# Designing a minibinder for a cyanobacterial ELYS-like protein

How can a small protein grip a surface where oily and charged groups lie side by side? The target, an ELYS-like domain-containing protein from Cyanophyceae, offers a largely helical site in which aromatic and aliphatic side chains mingle with acidic and other polar ones. A binder has to cover nonpolar surface without stranding polar groups away from water.

Target sequence: MRGIEGLIEQKEAELESSGIFDNTRRVYNKYVDLAVQGDIEALKRALFLWWFDFAEPSFLTGLHQLDGWEVLEQLEALASTNKLDKELKWMLPYYYSITDYYFDAVLENEGQALRKFLDENKNTSLPCKDLLSASLEGRGQMADYWLSILS

Starting minibinder, 91 residues: MKYRIKLGDDEIVVSEETKEELKEDAKEKLNFLEEKGKLNLKTRNGVIIYALNKMLETGEEIETKFGIVKIEEVDEDEPEYEVHRKRLYRL

The predicted pose of the binder on its target:
Amino acid sequence: MRGIEGLIEQKEAELESSGIFDNTRRVYNKYVDLAVQGDIEALKRALFLWWFDFAEPSFLTGLHQLDGWEVLEQLEALASTNKLDKELKWMLPYYYSITDYYFDAVLENEGQALRKFLDENKNTSLPCKDLLSASLEGRGQMADYWLSILS
Amino acid sequence: MKYRIKLGDDEIVVSEETKEELKEDAKEKLNFLEEKGKLNLKTRNGVIIYALNKMLETGEEIETKFGIVKIEEVDEDEPEYEVHRKRLYRL
């Protein structure tokens, strides 16, 4: 019987096999459902898809108008309890550095712990690709992105 | 009627319905950037969102430093496909 990580791998296979835009939204929604249940890997993948949906034109991503509120709410809960993990601590500042205004627009007057974390960690360096290649392999579009841009 | 939408070497072939959805998404993103004062034509994101909107409104191809953005009509028999994701960009 597969654990939570195996469930994510199964859903990534569904995404890769579909090749059509409507399935990308369905996969995002499933990641959000898992993230709300406490799945941190699903949270990371949902965060990436939500961010990427805004950061790139939709015809490059296959994504359409994703609602990021639940993702940011889960990140706020982790930030407020000092439970952001090592990967989130360098991924979040990168996303924020590119689209801070979008995080701010979705959060509005909420997300005080998350906002504090992001403000205090603006200058976080990205890790070296050689140190992360094995840990990123097979983790969906999020990992493909990071493997393409890390040096 | 189906449409081929290109950005440089990347392309998709989509239905008219999907093309209209992409047009509305691109317009919403441009309006958001303009409203927040964040449209920056020195960046890839700003240039592409602006060019995509202009091309989708007029049908005219737009040359950018990140590639040519264009749309063309294709036969209904042309298979639909999404952008091949060989290259992901640092934004």

All the structures and outcomes here are model predictions, and none has been checked by experiment. The starting design cannot be placed reliably on the target. Each mutant is made from the best design so far and compared with it, and every mutation is in the binder.

1. What happens when Arg90, in a binder loop with no contacts that can yet be assigned, is mutated to Ala? Predicted binding is about the same, and the starting design stays. The mutant's placement is equally uncertain, so there is no interface to interpret.

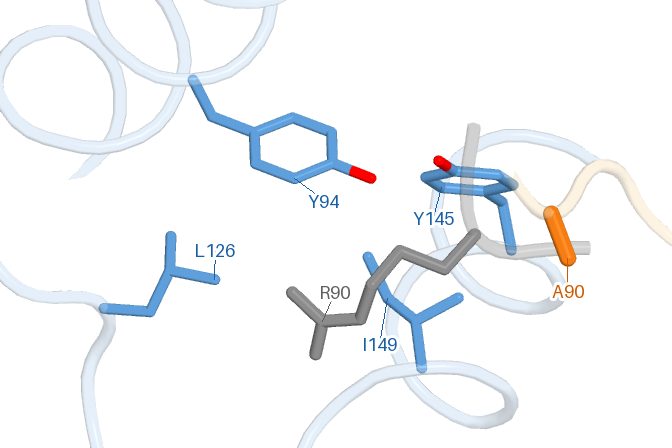
Arg90 to Ala near target Tyr94, Leu126, Tyr145 and Ile149, with the old side chain gray, the new one orange and target residues blue. Here and below, any dashes link polar atoms that lie close in one sampled model; the text follows the consensus of the predictions, so the two can differ.

2. Binder Lys38, another loop residue, also has no known partner. What does the charge reversal Lys38 to Glu do? Predicted affinity hardly moves, and Lys stays. The binder still has no dependable position on the target.

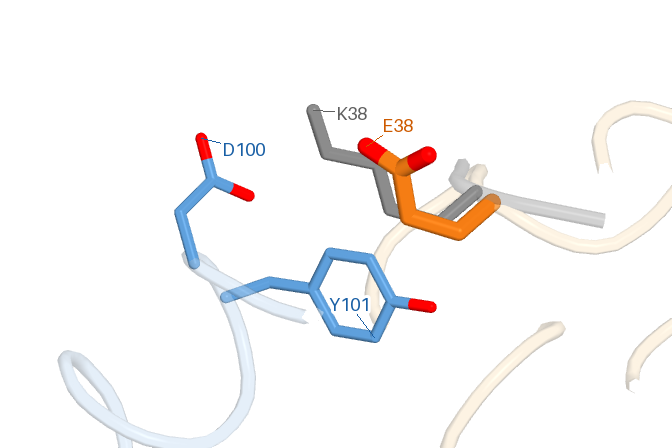
Lys38 to Glu, with target Asp100 and Tyr101.

3. How does Glu80 to Ala fare, at another binder loop position whose contacts are unknown? The predicted effect is positive, and this mutant becomes the best design so far. The binder now takes up a credible position, yet Ala80 makes no lasting contact with the target. Shedding a negative charge might help near an acidic site, but the contacts do not explain the gain.

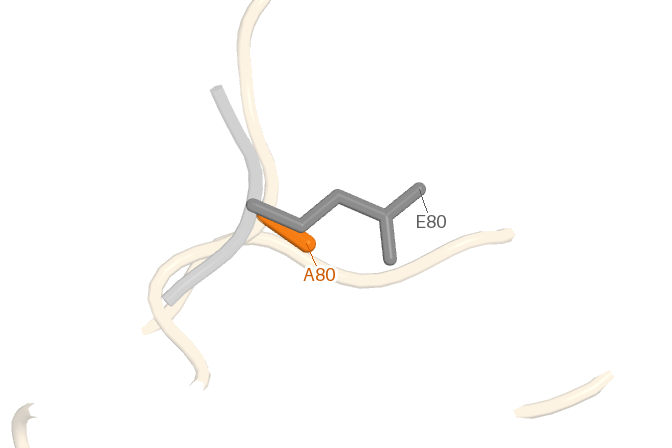
Glu80 to Ala, with no target residue close enough to draw.

4. Lys86, in the binder's third helix, has no consistent target partner. What follows from Lys86 to Met? Predicted affinity decreases sharply, and Lys is retained. The mutant can no longer be placed reliably. No lost contact of Lys86 accounts for this, though its charge may matter indirectly.

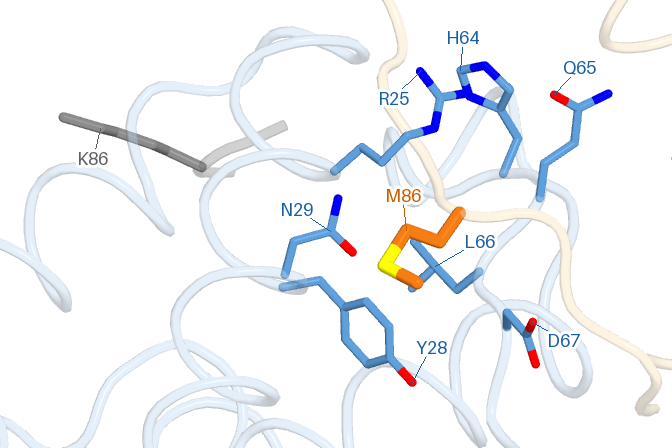
Lys86 to Met, with the mutant laid onto the earlier design's pose near target Arg25, Tyr28, His64, Gln65 and Asp67.

5. Ile12, on the binder's second strand, rests against target Phe59. What is the effect of Ile12 to Val? Predicted binding is stronger, and Val12 is carried forward. Val still meets Phe59, while the binder shifts and its Leu88 reaches target Phe52. Being one carbon smaller, Val may let the binder settle more comfortably around the Phe59 ring.

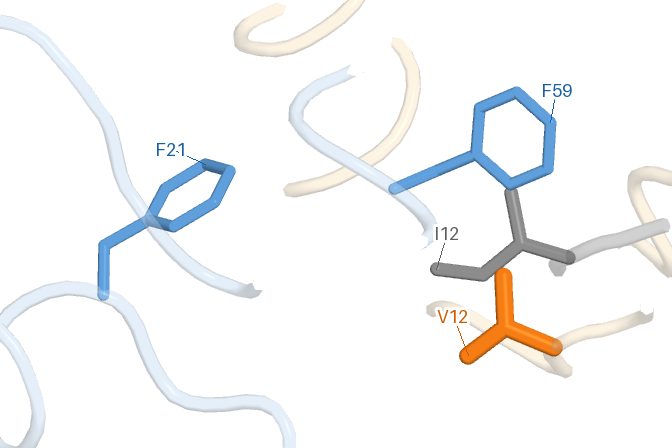
Ile12 to Val, with target Phe21 and Phe59.

6. Leu22, in the binder's first helix, lies against target Phe21, Ser58 and Phe59. How does Leu22 to Gln compare? It is expected to be a weaker binder, so Leu stays. Gln keeps all three neighbors and adds hydrogen bonds to Ser58 and the Phe59 backbone, while a shift brings binder Tyr81 to target Gly19. The new bonds probably fail to repay the cost of taking an amide out of water and setting it between aromatic rings.

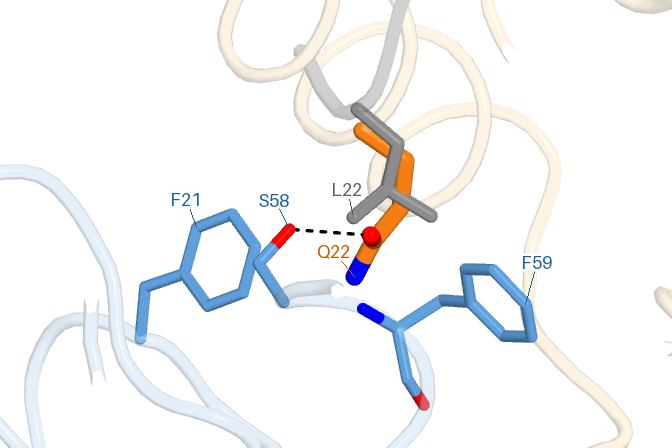
Leu22 to Gln, with target Phe21, Ser58 and Phe59.

7. Arg44, in the binder's second helix, forms a salt bridge with target Glu56. What does Arg44 to Gln bring? The result is a predicted loss, and Arg is kept. Gln, shorter and neutral, finds no stable partner. The missing charge pair is the likely cost in this design.

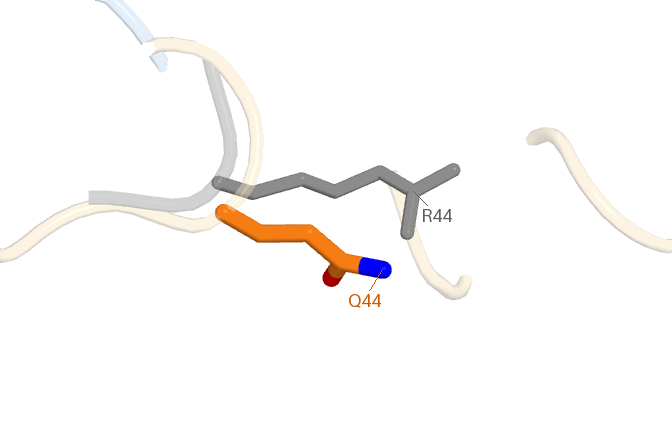
Arg44 to Gln, with the old binder laid onto the new pose and no target residue close enough to draw.

8. Arg85, in the binder's third helix, makes no sustained contact with the target. What comes of Arg85 to Trp? Predicted affinity is essentially unchanged, and the mutation is not adopted. Trp reaches target Leu15, but the binder shifts and its Leu88 leaves target Phe52. One nonpolar contact may simply have been traded for another.

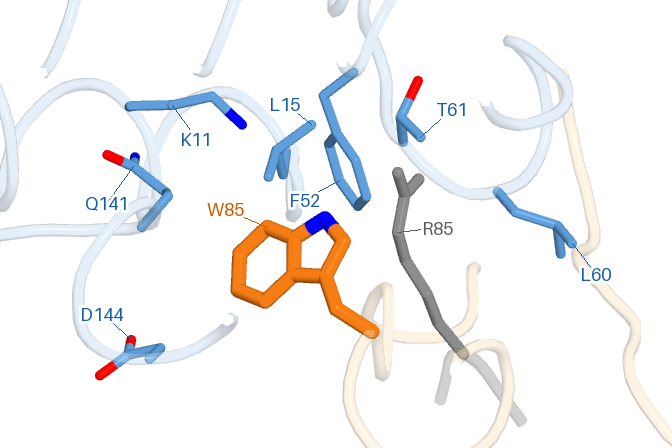
Arg85 to Trp, with the old binder laid onto the new pose near target Lys11, Leu15, Phe52, Leu60 and Thr61.

9. Asn45, in the binder's second helix, hydrogen bonds to the backbone of target Phe54 and Ala55. How does Asn45 to Ile turn out? Predicted affinity increases greatly, and Ile45 joins the best design so far. Ile makes nonpolar contact with the same two residues. The binder shifts, bringing its Tyr81 onto target Ile20 and taking its Leu88 off target Phe52. Covering this hydrophobic spot appears to be worth more than the hydrogen bonds given up.

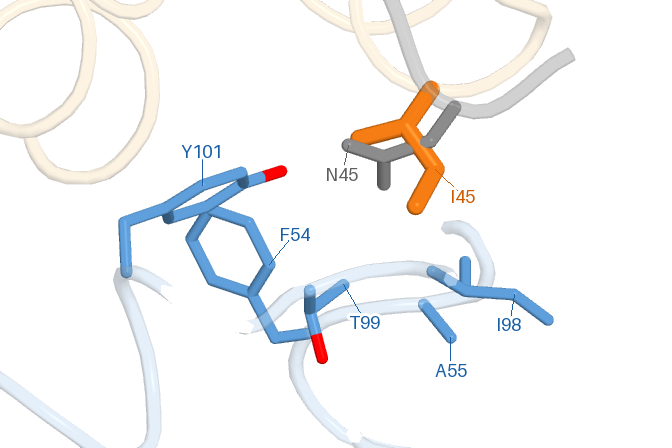
Asn45 to Ile, with target Phe54, Ala55, Ile98, Thr99 and Tyr101.

10. Binder Leu22 still sits against target Phe21, Ser58 and Phe59. What about Leu22 to Pro? Predicted binding is far weaker, and the mutation is dropped. The complex no longer has a trustworthy arrangement. Proline lacks the backbone NH that a helix relies on, so it probably distorts the first helix where it meets the target.

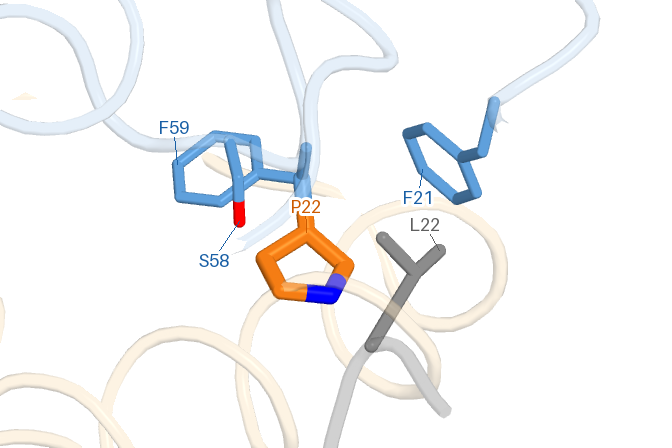
Leu22 to Pro, with target Phe21, Ser58 and Phe59.

11. With the same three target neighbors around it, what happens if binder Leu22 is mutated to Val? This is a predicted gain, and Val22 is carried forward. Val touches only Phe59. Binder Asp25 now lies against target Ser58, binder Phe32 reaches target Tyr102, and binder Lys29 trades its hydrogen bond to Ser58 for one to the target Glu56 backbone. Binder Leu7 loses Phe59, and binder Ile45 loses target Phe54. A smaller side chain that stays nonpolar and keeps its backbone NH may let the helix seat better along its length.

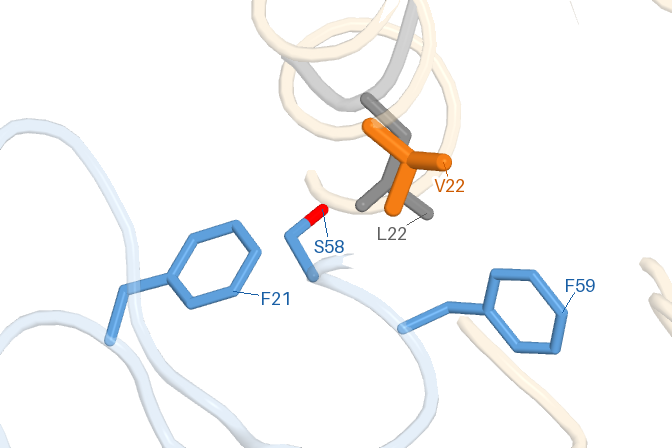
Leu22 to Val, with target Phe21, Ser58 and Phe59.

12. Ile48, in the binder's second helix, leans on target Pro57. What is the result of Ile48 to Met? The predicted effect is strongly negative, so Ile remains. The mutant has no reliable placement. Both side chains are hydrophobic, which suggests that shape matters: long, flexible Met may not reproduce the fit of compact, branched Ile.

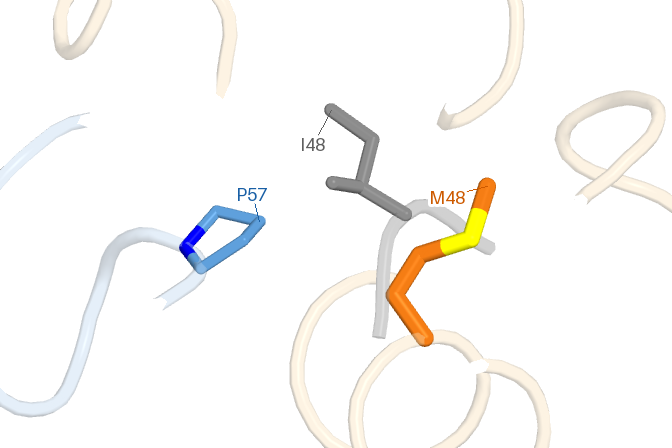
Ile48 to Met, with target Pro57.

13. Val83, in a binder loop, only grazes target Ser18 and Gly19. What does Val83 to Phe do? Predicted binding stays level, and Val is kept. The ring finds no lasting partner, while binder Thr18 gains target Phe21 and binder Phe32 loses target Tyr102. This position seems too peripheral for extra bulk to count.

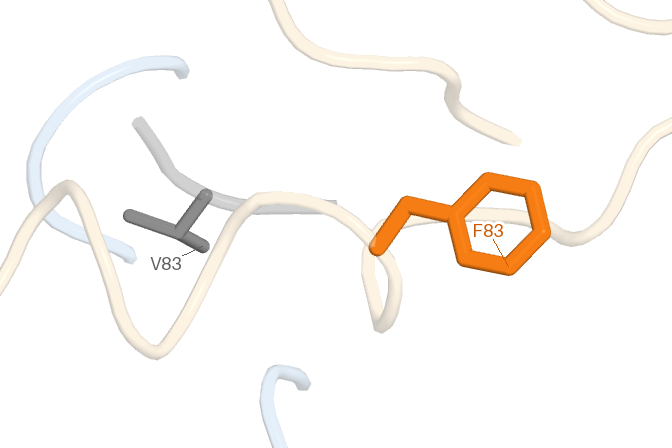
Val83 to Phe, with the old binder laid onto the new pose and no target residue close enough to draw.

14. In the best design so far, binder Arg90 has no regular contact with the target. How does Arg90 to Met fare? There is no real change in predicted affinity, and Arg stays. Met finds no partner either. Binder Thr18 and Tyr81 pick up target Phe21 and Ile20, respectively, as binder Phe32 leaves target Tyr102. Together with the Ala mutant, this suggests that the side chain at position 90 contributes little.

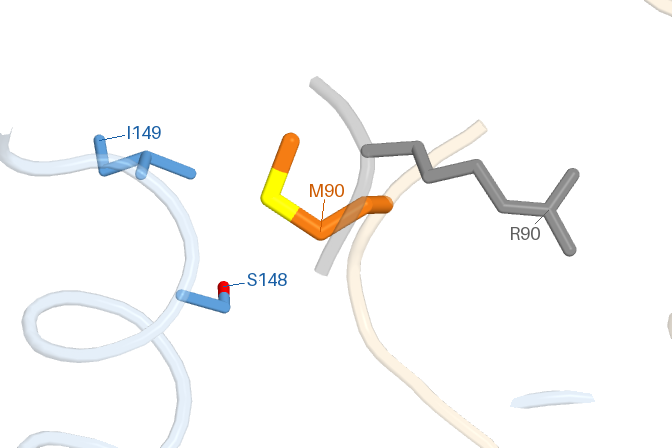
Arg90 to Met, with target Ser148 and Ile149.

15. Tyr89, in the binder's third helix, rests on target Ser148. What follows when Tyr89 to Phe removes its hydroxyl? The mutant is expected to bind about as well, and Tyr is retained. Phe just brushes Ser148, and binder Asp10 loses target Leu60. Neither the hydroxyl nor that Asp10 contact appears essential.

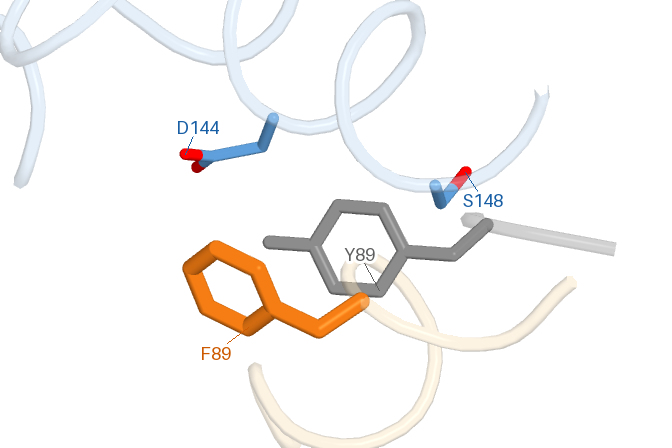
Tyr89 to Phe, with the old binder laid onto the new pose near target Asp144 and Ser148.

16. Arg87, in the same binder helix, lies along target Leu60. What is the effect of Arg87 to Lys? The predicted effect is neutral, and Arg stays. Lys keeps the positive charge but makes only glancing contact with Leu60, so close packing here probably adds little.

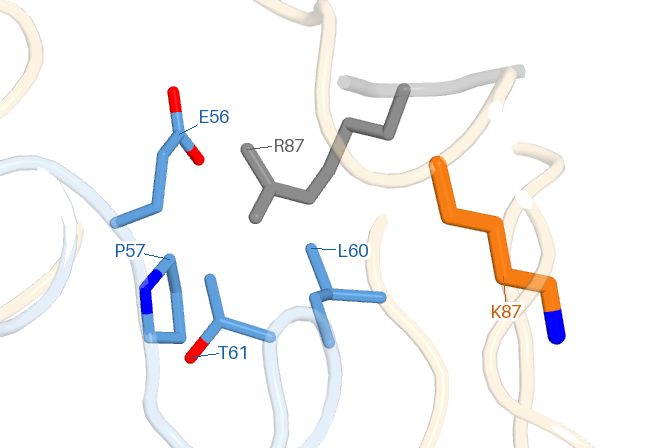
Arg87 to Lys, with target Glu56, Pro57, Leu60 and Thr61.

17. Ile49, in the binder's second helix, makes only slight contact with target Phe54. How does Ile49 to Met compare? It is expected to be a much weaker binder, and Ile is kept. Met has no consistent target contact, and the binder shifts. Binder Asp25 loses its hydrogen bond to target His64, binder Lys29 its salt bridge with target Asp53, and binder Leu33 its contact with Phe54. All three belong to the first helix, so Ile49 may act by bracing that helix from within the binder.

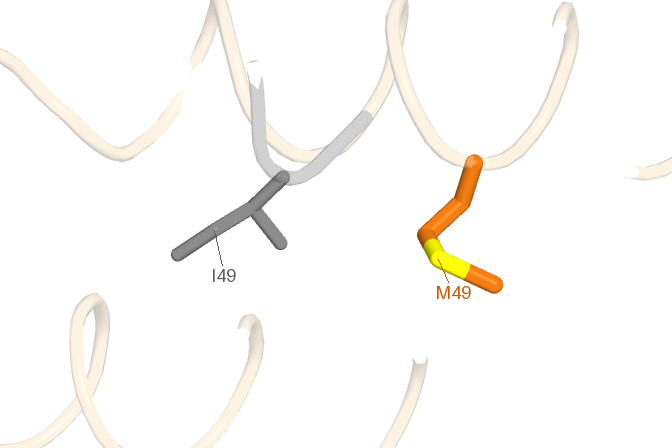
Ile49 to Met, with the old binder laid onto the new pose and no target residue close enough to draw.

18. Binder Arg44 still forms its salt bridge with target Glu56. What does Arg44 to Gln do now that Ile45 and Val22 are present? Predicted binding is about equal, and Arg is retained. Gln only skims Glu56, but the backbone of binder Arg90 hydrogen bonds to it, and binder Leu91 meets target Trp51 and Ala55. Binder Asp10 and Phe32 lose target Leu60 and Tyr102, respectively. The new contacts, or the improved nonpolar fit, may make the salt bridge more dispensable than it was earlier.

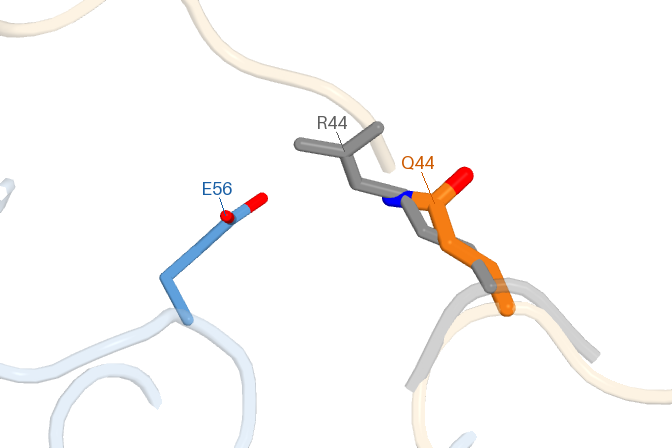
Arg44 to Gln, with target Glu56.

The best design overall is mutant 11, which combines Ile12 to Val, Leu22 to Val, Asn45 to Ile and Glu80 to Ala. Its predicted binding is far stronger than that of the start, and its interface is modelled with confidence.

Final sequence: MKYRIKLGDDEVVVSEETKEEVKEDAKEKLNFLEEKGKLNLKTRIGVIIYALNKMLETGEEIETKFGIVKIEEVDEDEPAYEVHRKRLYRL

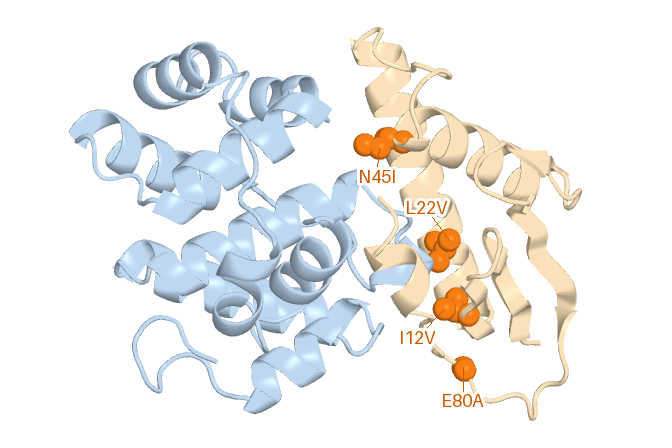
The whole final complex, with the target pale blue, the binder pale orange and the side chains that differ from the start as orange spheres.

What, then, does this target want from a binder? The predictions favor compact, branched, nonpolar side chains along the target stretch from Phe54 to Phe59. Binder Ile5, Val12, Val22 and Leu52 surround Phe59, with Val preferred at both 12 and 22. Binder Ile45 covers Ala55, Ile48 meets Pro57, and Ile49 seems to support the interface from behind. Binder Phe32 and Leu33 cover target Phe54 and Tyr101, with Phe32 extending to Tyr102 and Ala105, although neither binder position was varied.

Polar side chains complete the modelled interface. Binder Lys29 pairs with target Asp53, binder Asp25 hydrogen bonds to target Ser58 and His64 despite lying near the like-charged Asp53, and binder Glu28 bonds to target Gln65. Of the salt bridges, only the one from binder Arg44 to target Glu56 was probed directly, and its value depends on the rest of the design. The predictions also favor Ala over Glu at binder position 80 and Lys over Met at 86, for reasons the contacts leave open, while the changes tried at 83, 85, 87, 89 and 90 make little difference.

The predictions argue against polar amides at binder positions 22 and 45, even when they form hydrogen bonds, against proline at 22, and against Met in place of Ile at 48 or 49.